# Tuning a nanobody against a helix-turn-helix regulator

The target is a helix-turn-helix transcriptional regulator from Bacillaceae, possibly one domain of it: MVHYEPSSFHLIREIKRMMTEKEYYFLLRRKKKITHIEIAKHIGCSQSLISRYERGNSDMSKIKIEKYRSYIDQK

The starting binder is a nanobody: QVQLQESGGGLVQAGGSLRLSCAASGRTLSPIYMAWFRQTPGKEREFVAAINLEVGRPLYADSVKGRLTISRGNAKNTVSLQMNVLKPDDTAVYYCAALVERGGRYYTYWGQGTQVTVSS

The two are predicted to dock like this:
């Protein structure tokens, strides 16, 4: 019989141990329910840039990354 | 509630291959990550691999790097684990897991497990 523990403990720990700083902010943004539209408006860029940046399909400037992270941290 | 259905387990000779699949279903639920763990008798569940369903970047335990490959499946909320060059040490029950965010908290849902047995 499978032991039912409602525990994200082991999976989240493994993810956090191996995630990049980019992935940390991806998760935090989603946890705080910050949309791509909302953060793109704050930074002054397209929402598609935020999406591509998070997916690893495009980079953002250092300044945009700083604004992105700062917005998520303070929200 | 999220339900996970694993498939593809079985008996295979050393050096062989197996492909495990897992599909997550449930109302209004989109897992962020899906993962594989495995368990041998007398030991705790061991992390094998995880993948972010949106980003697609895989994470692997050191013990399986290069032989096991996690990937997103063709259907939504589906993952697979390609297992190559199997060794007797890979014998275990393999569990699918899904990480879901709800109300600011993370929840992990587990499948029933599928037995993989690698014989000499």
């Amino acid at each position: 019989m499978v032991h039912y523990e409602p525990s994200s403990f082991h999976l989240i720990r493994e993810i956090k141990r191996m995630m990049t700083e980019k992935e940390y902010y991806f998760l935090l943004r989603r946890k705080k329910k910050i949309t791509h539209i909302e953060i793109a408006k704050h930074i002054g860029c397209s929402q598609s840039l935020i999406s591509r940046y998070e997916r690893g399909n495009s980079d953002m400037s250092k300044i945009k990354i700083e604004k992105y992270r700062s917005y998520i941290d303070q929200k | 509630q999220v339900q996970l259905q694993e498939s593809g387990g079985g008996l295979v000779q050393a050096g062989g291959s197996l492909r495990l699949s897992c599909a997550a279903s449930g109302r209004t639920l989109s897992p962020i990550y899906m993962a594989w763990f495995r368990q041998t008798p007398g030991k705790e569940r061991e992390f094998v691999a995880a993948i972010n369903l949106e980003v697609g970047r895989p994470l692997y335990a050191d013990s399986v790097k290069g032989r096991l490959t996690i990937s997103r499946g063709n259907a939504k909320n589906t993952v697979s684990l390609q297992m190559n060059v199997l060794k007797p040490d890979d014998t275990a029950v393999y569990y699918c897991a899904a990480l879901v965010e709800r109300g600011g908290r993370y929840y992990t849902y587990w499948g029933q497990g599928t037995q993989v047995t690698v014989s000499s």

The site is largely helical. In the starting model, the target's L11, I12, I15, M18, F26 and L27 offer a hydrophobic surface, accompanied by charged residues such as E23, R30 and K31. The nanobody engages it with its three CDR loops and the framework residues F37 and F47. Numbering is sequential along each chain rather than by an antibody scheme.

All structures and binding outcomes here come from prediction, and none has been measured. Each design mutates the current lead, initially the starting nanobody, and is compared with it.

## Design 1: S30→D and N52→F

The binder's S30, in CDR1, has no steady contact with the target, and N52, in CDR2, only grazes the target's F26. With aspartate and phenylalanine in their places, predicted affinity is higher, and this design becomes the current lead.

D30 forms a salt bridge with the target's R30, while F52 packs against the target's E23 and F26. The binder's Y33 also gains a hydrogen bond to that E23. Charge pairing and a broader packing surface could each help, but this design cannot separate them.

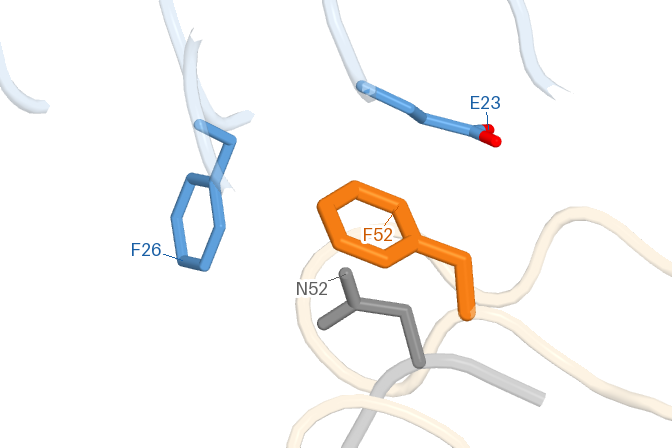
N52→F beside the target's E23 and F26, with the old side chain gray, the new one orange and target residues blue. Only one of the repeated predictions is pictured each time, with dashes for its possible hydrogen bonds; the text follows the consensus of the predictions, so the two can differ.

## Design 2: D30→L and F52→I

Aliphatic side chains replace the binder's D30, which pairs with the target's R30, and F52, which rests on the target's E23 and F26. Predicted affinity is far lower.

No reliable pose emerges, so there are no new contacts to read. Leucine cannot form a salt bridge and isoleucine lacks a flat ring, and either loss might matter.

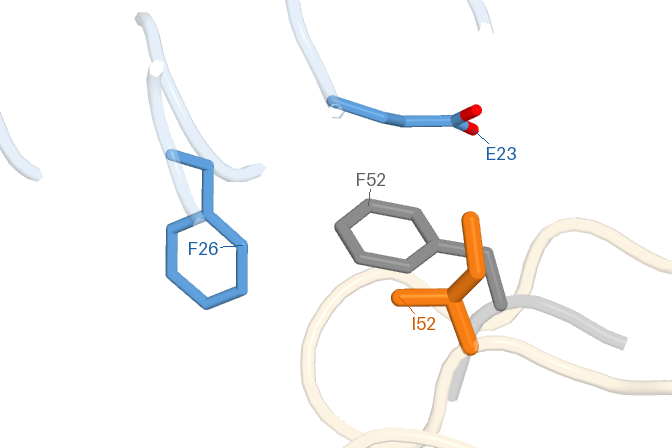
F52→I with the target's E23 and F26.

## Design 3: E54→I and R57→M

In CDR2, the binder's E54 lies against the target's F26 and R55. Its neighbor R57 touches the target's T20, hydrogen-bonds to the backbone of M18 and forms a salt bridge with E23. Making both hydrophobic leaves predicted affinity much lower.

The complex cannot be modelled with confidence. Methionine cannot reproduce arginine's polar bonds, a plausible cause, though the change at 54 may contribute.

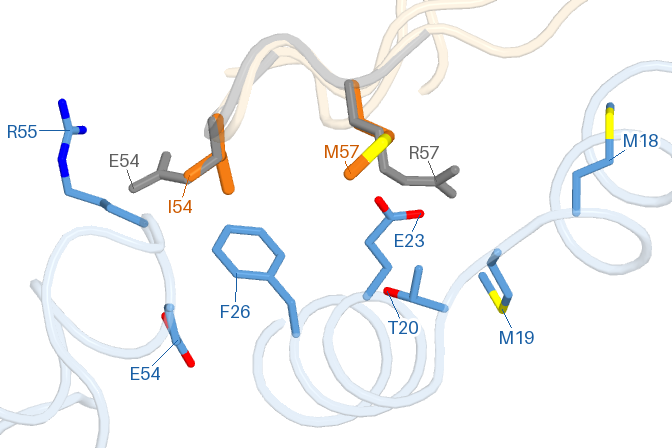
R57→M and E54→I laid onto the earlier design's pose, near the target's M18, T20, E23, F26 and R55.

## Design 4: V55→Y

The binder's V55, also in CDR2, packs against the target's R55. Tyrosine here gives lower predicted affinity.

The ring meets the same arginine and finds no further partner. The contacts do not explain the decline.

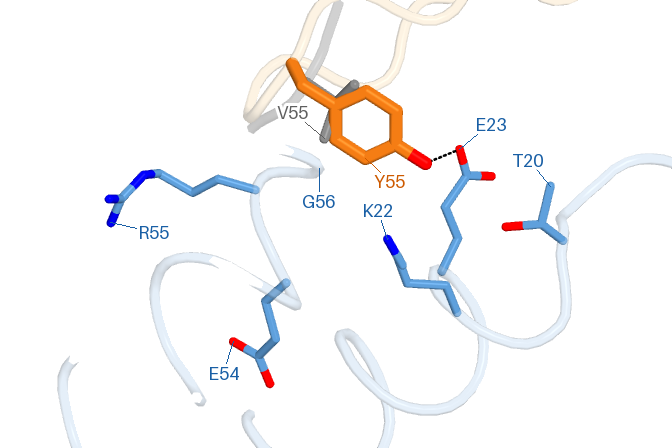
V55→Y among the target's T20, K22, E23, E54, R55 and G56.

## Design 5: L99→I

In CDR3, the binder's L99 rests on the target's I12. Swapping it for its isomer lowers predicted affinity sharply.

I99 touches the target's L11 instead, and the pose shifts. The binder's I32 loses the target's F26 and R30, and the binder's E54 leaves the target's R55. Isoleucine branches closer to the backbone than leucine, which may seat CDR3 differently and disturb the other loops. Equal hydrophobicity does not guarantee equal fit.

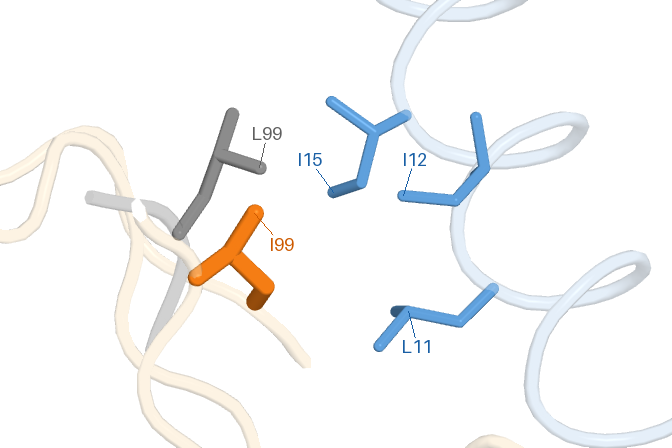
L99→I beside the target's L11, I12 and I15.

## Design 6: I32→M and L59→A

The binder's I32, in CDR1, spans the target's F26, L27 and R30, while L59, in CDR2, touches the target's M18. Predicted affinity is about the same after these mutations, so the current lead stays.

In a shifted pose, M32 keeps only L27, and A59 still reaches M18. The binder's D30 loses its salt bridge, but its Y33, A97 and T108 gain contacts with the target's M19, L11 and S8, respectively. Gains and losses may roughly cancel.

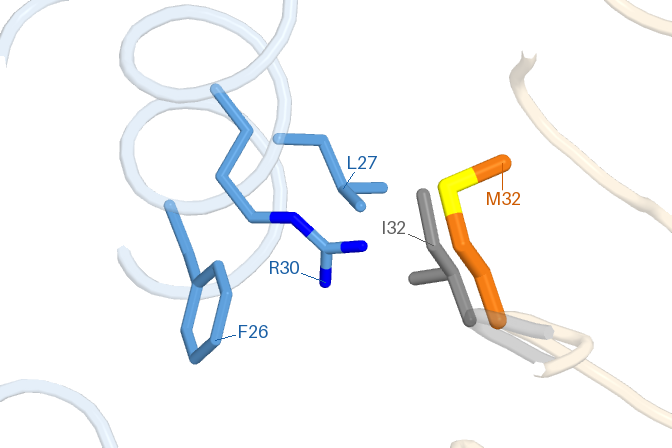
I32→M with the target's F26, L27 and R30.

## Design 7: E101→W

The binder's E101, in CDR3, lies against the target's R30 and K31. With tryptophan there, predicted affinity is lower.

W101 retains only K31, and the pose moves. The binder's I32 comes away from the target's F26 and R30, and its Y106 loses a hydrogen bond to the backbone of the target's L27. A bulky, neutral ring probably suits this basic patch less well than a flexible acid.

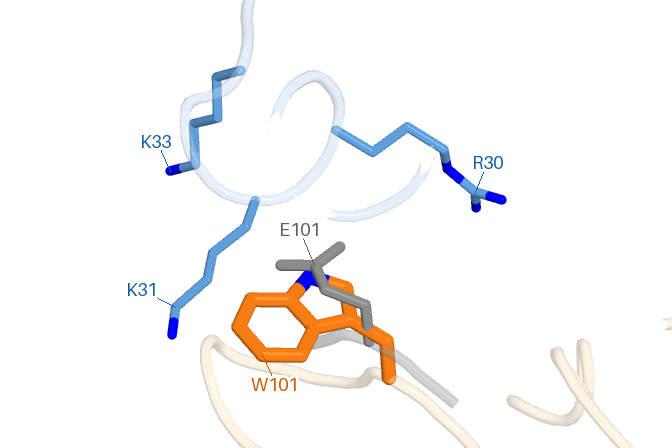
E101→W near the target's R30, K31 and K33.

## Design 8: Y33→F and L59→A

In CDR1, the binder's Y33 packs on the target's I15 and L27 and hydrogen-bonds to its E23. The binder's L59 touches the target's M18. Together, these mutations give lower predicted affinity.

Lacking a hydroxyl, F33 loses the hydrogen bond, and it trades L27 for the target's M19. A59 keeps M18. Since L59→A also appears in the neutral design 6, the missing hydroxyl is the likelier cause, although neither mutation is tested alone.

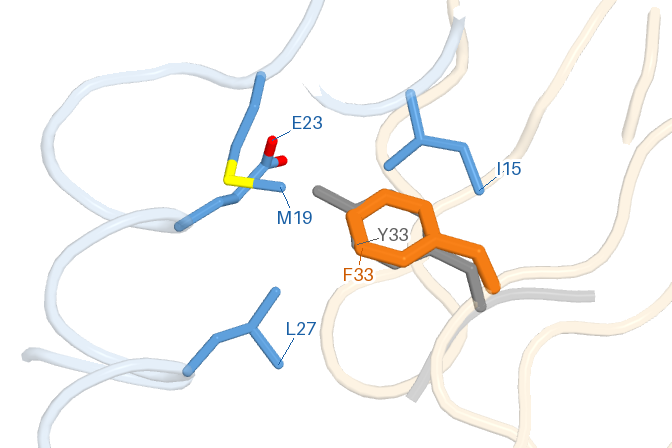
Y33→F with the target's I15, M19, E23 and L27.

## Design 9: Y109→T

The binder's Y109, in CDR3, has no lasting contact with the target. Predicted affinity is higher with threonine, and this design takes over as the current lead.

T109 makes no steady contact either, and the binder's D30, I32 and E101 all lose touch with the target's R30. The contacts do not account for the gain, which might reflect a change in how the loop sits. It does suggest that the D30 salt bridge is dispensable.

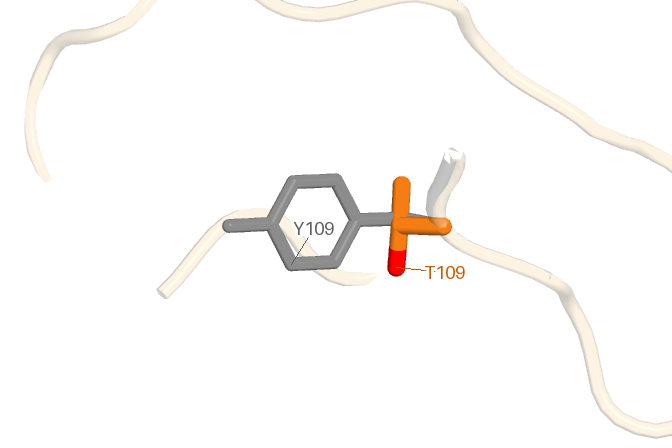
Y109→T, with no target residue close enough to be drawn.

## Design 10: F52→N

The binder's F52, which packs on the target's E23 and F26, returns to asparagine. The result is lower predicted affinity.

N52 barely reaches F26, and the binder's Y33 loses its hydrogen bond to the target's E23. The binder's E54 gains a salt bridge with the target's R30 but also approaches the like-charged E54 of the target. This single mutation shows that F52 contributes in its own right, probably by covering surface that asparagine cannot.

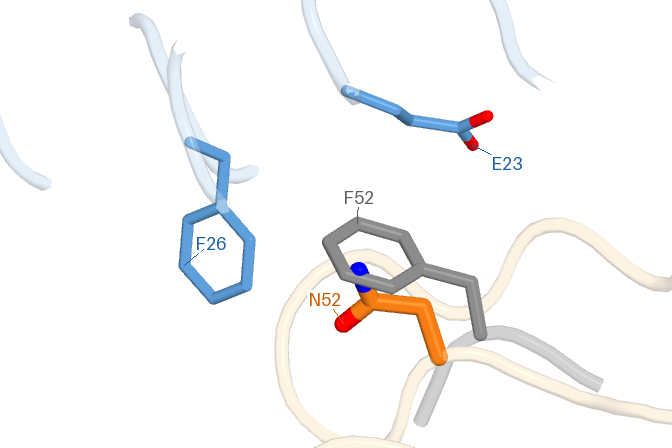
F52→N beside the target's E23 and F26.

## Design 11: A98→L

The binder's A98, in CDR3, just brushes the target's L11. Enlarging it to leucine makes predicted affinity far lower.

L98 finds no steady partner on the target. The binder's I32, Y33 and L99 lose the target's F26, L27 and I15, respectively, even as the D30 salt bridge returns. The extra bulk may crowd the nanobody's own loops and displace their hydrophobic contacts.

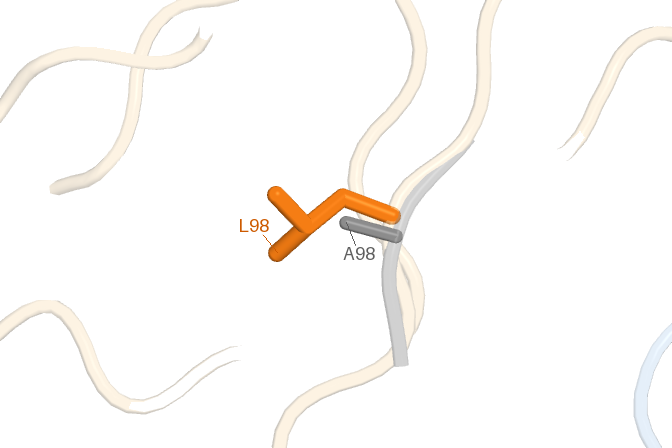
A98→L, with no target residue near enough to be shown.

## Design 12: I32→P

In the current lead, the binder's I32 packs against the target's F26 and L27. Proline gives higher predicted affinity, making this the new current lead.

P32 keeps those partners. The backbone of the binder's D30 now hydrogen-bonds to the target's R30, and its L99 gains the target's L11 and L27, although its E54 loses a salt bridge with the target's R55. Proline restricts the backbone, so it may hold CDR1 in a favorable shape while still supplying nonpolar surface.

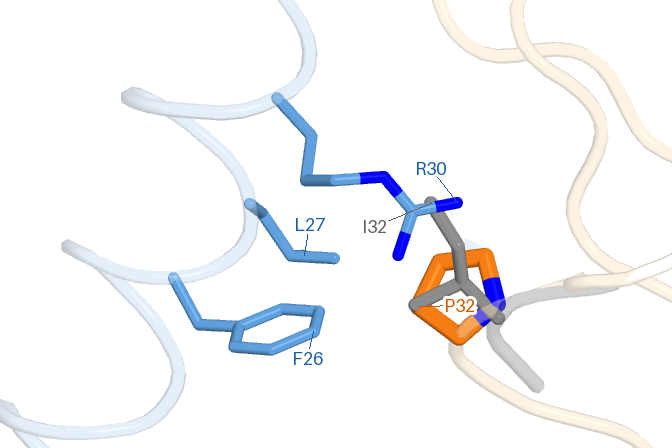
I32→P with the target's F26, L27 and R30.

## Design 13: F52→N alongside P32

The binder's F52 still rests on the target's E23 and F26 when asparagine is tried again. This time predicted affinity is much lower.

N52 again only skims F26. The binder's P32 loses the target's L27, and D30 loses its backbone hydrogen bond. The binder's D30 and E54 form salt bridges with the target's R30, yet these apparently cannot replace the ring's packing.

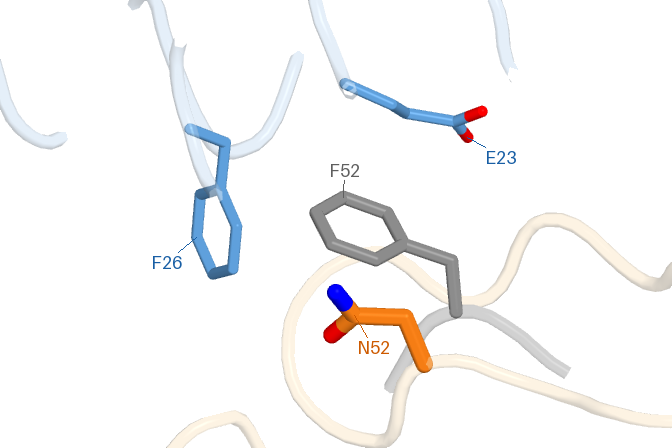
F52→N in the P32 background, with the target's E23 and F26.

## Design 14: T108→V

In CDR3, the binder's T108 packs on the target's S8 and L11 and hydrogen-bonds to their backbones, including a backbone-to-backbone bond with S8. Valine, similar in shape but without the hydroxyl, leaves predicted affinity essentially unchanged, and the current lead is kept.

V108 loses the hydrogen bonds but adds the target's I12 to its packing. The binder's W110 gains a hydrogen bond to the target's S8, while its L99 loses the target's L11, I12 and L27. One set of contacts seems to substitute for another.

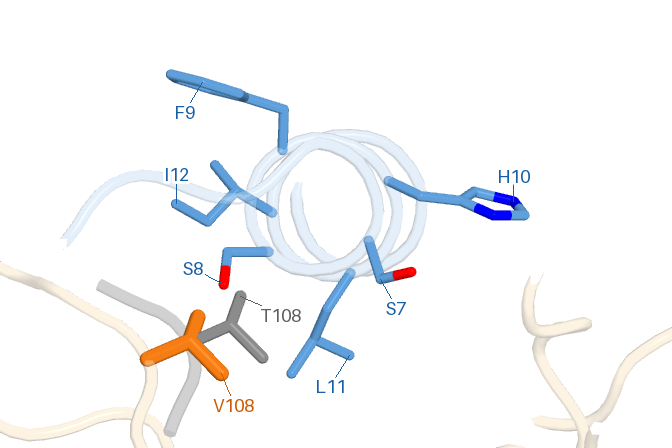
T108→V beside the target's S7 through I12.

## Design 15: E54→R and T108→I

The binder's E54 lies against the target's F26 and R55, and its T108 packs and hydrogen-bonds at the target's S8 and L11. Predicted affinity is far lower with this pair of mutations.

I108 makes the same contacts as V108, with the same losses at the binder's L99. R54 keeps its partners but puts a positive charge beside the target's R55. Because valine is tolerated at 108, repulsion is the likelier explanation, though isoleucine's extra bulk cannot be ruled out.

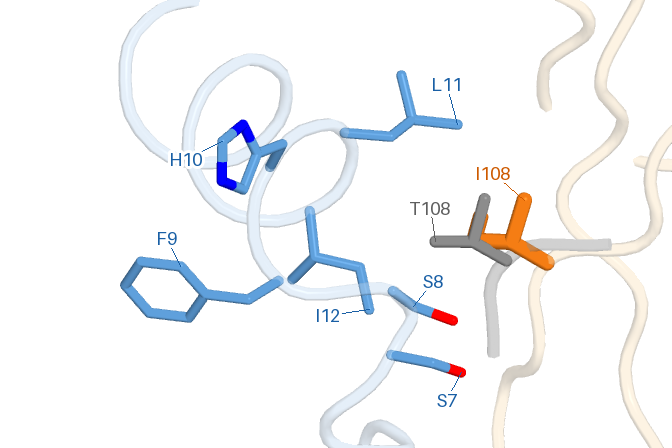
T108→I beside the target's S7 through I12.

## Design 16: R57→I and T109→Y

The binder's R57 pairs with the target's E23, touches its T20 and hydrogen-bonds to the backbone of its M18. The binder's T109 has no steady contact. With isoleucine and tyrosine in these places, predicted affinity is much lower.

No trustworthy pose is found. Restoring Y109 may undo the earlier gain, but previous leads dock with that tyrosine. Suspicion therefore falls mainly on losing R57, as in design 3.

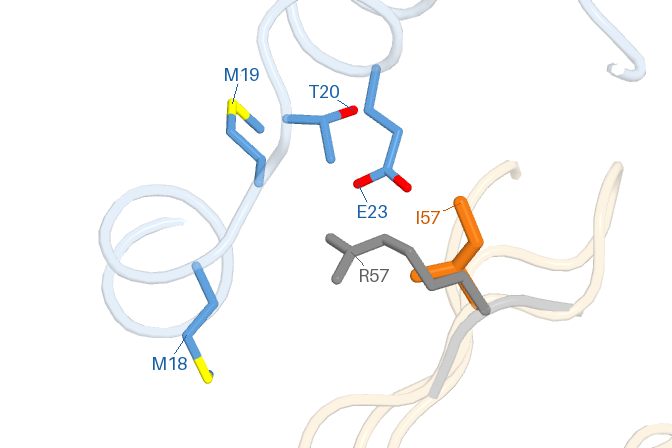
R57→I laid onto the earlier design's pose, near the target's M18, M19, T20 and E23.

## The resulting nanobody

The best overall is design 12, which carries S30→D, I32→P, N52→F and Y109→T. Its predicted affinity is far higher than the starting nanobody's, and its interface is modelled with confidence.

Its sequence is: QVQLQESGGGLVQAGGSLRLSCAASGRTLDPPYMAWFRQTPGKEREFVAAIFLEVGRPLYADSVKGRLTISRGNAKNTVSLQMNVLKPDDTAVYYCAALVERGGRYYTTWGQGTQVTVSS

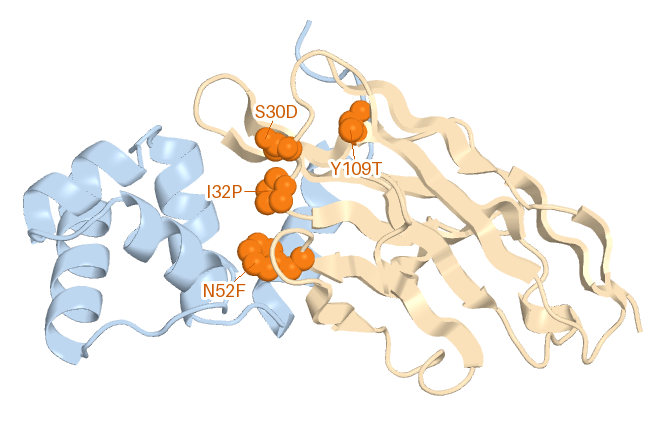
The whole final complex, with the target pale blue, the binder pale orange and side chains that differ from the start as orange spheres.

## What this target wants from a binder

The predictions favor close hydrophobic packing, supported by well-placed polar bonds. On the binder, they favor phenylalanine at 52 against the target's E23 and F26, proline at 32 against F26 and L27, and leucine at 99 against L11, I12 and L27. The binder's framework residues F37 and F47 cover the target's H10, L11, E14 and M18, but are never varied.

The target's E23 appears to want the binder's Y33 hydroxyl and R57 charge, although that evidence comes from paired mutations. Glutamate suits binder positions 54 and 101, near the target's R55 and K33, respectively, while salt bridges to the target's R30 seem optional. Binder position 108 accepts threonine or valine, and 109 prefers threonine to tyrosine despite making no steady contact.

The predictions argue against added bulk at binder positions 55, 98 and 101, isoleucine at 99 and asparagine at 52. They probably also disfavor a positive charge at 54 and a hydrophobic replacement for R57.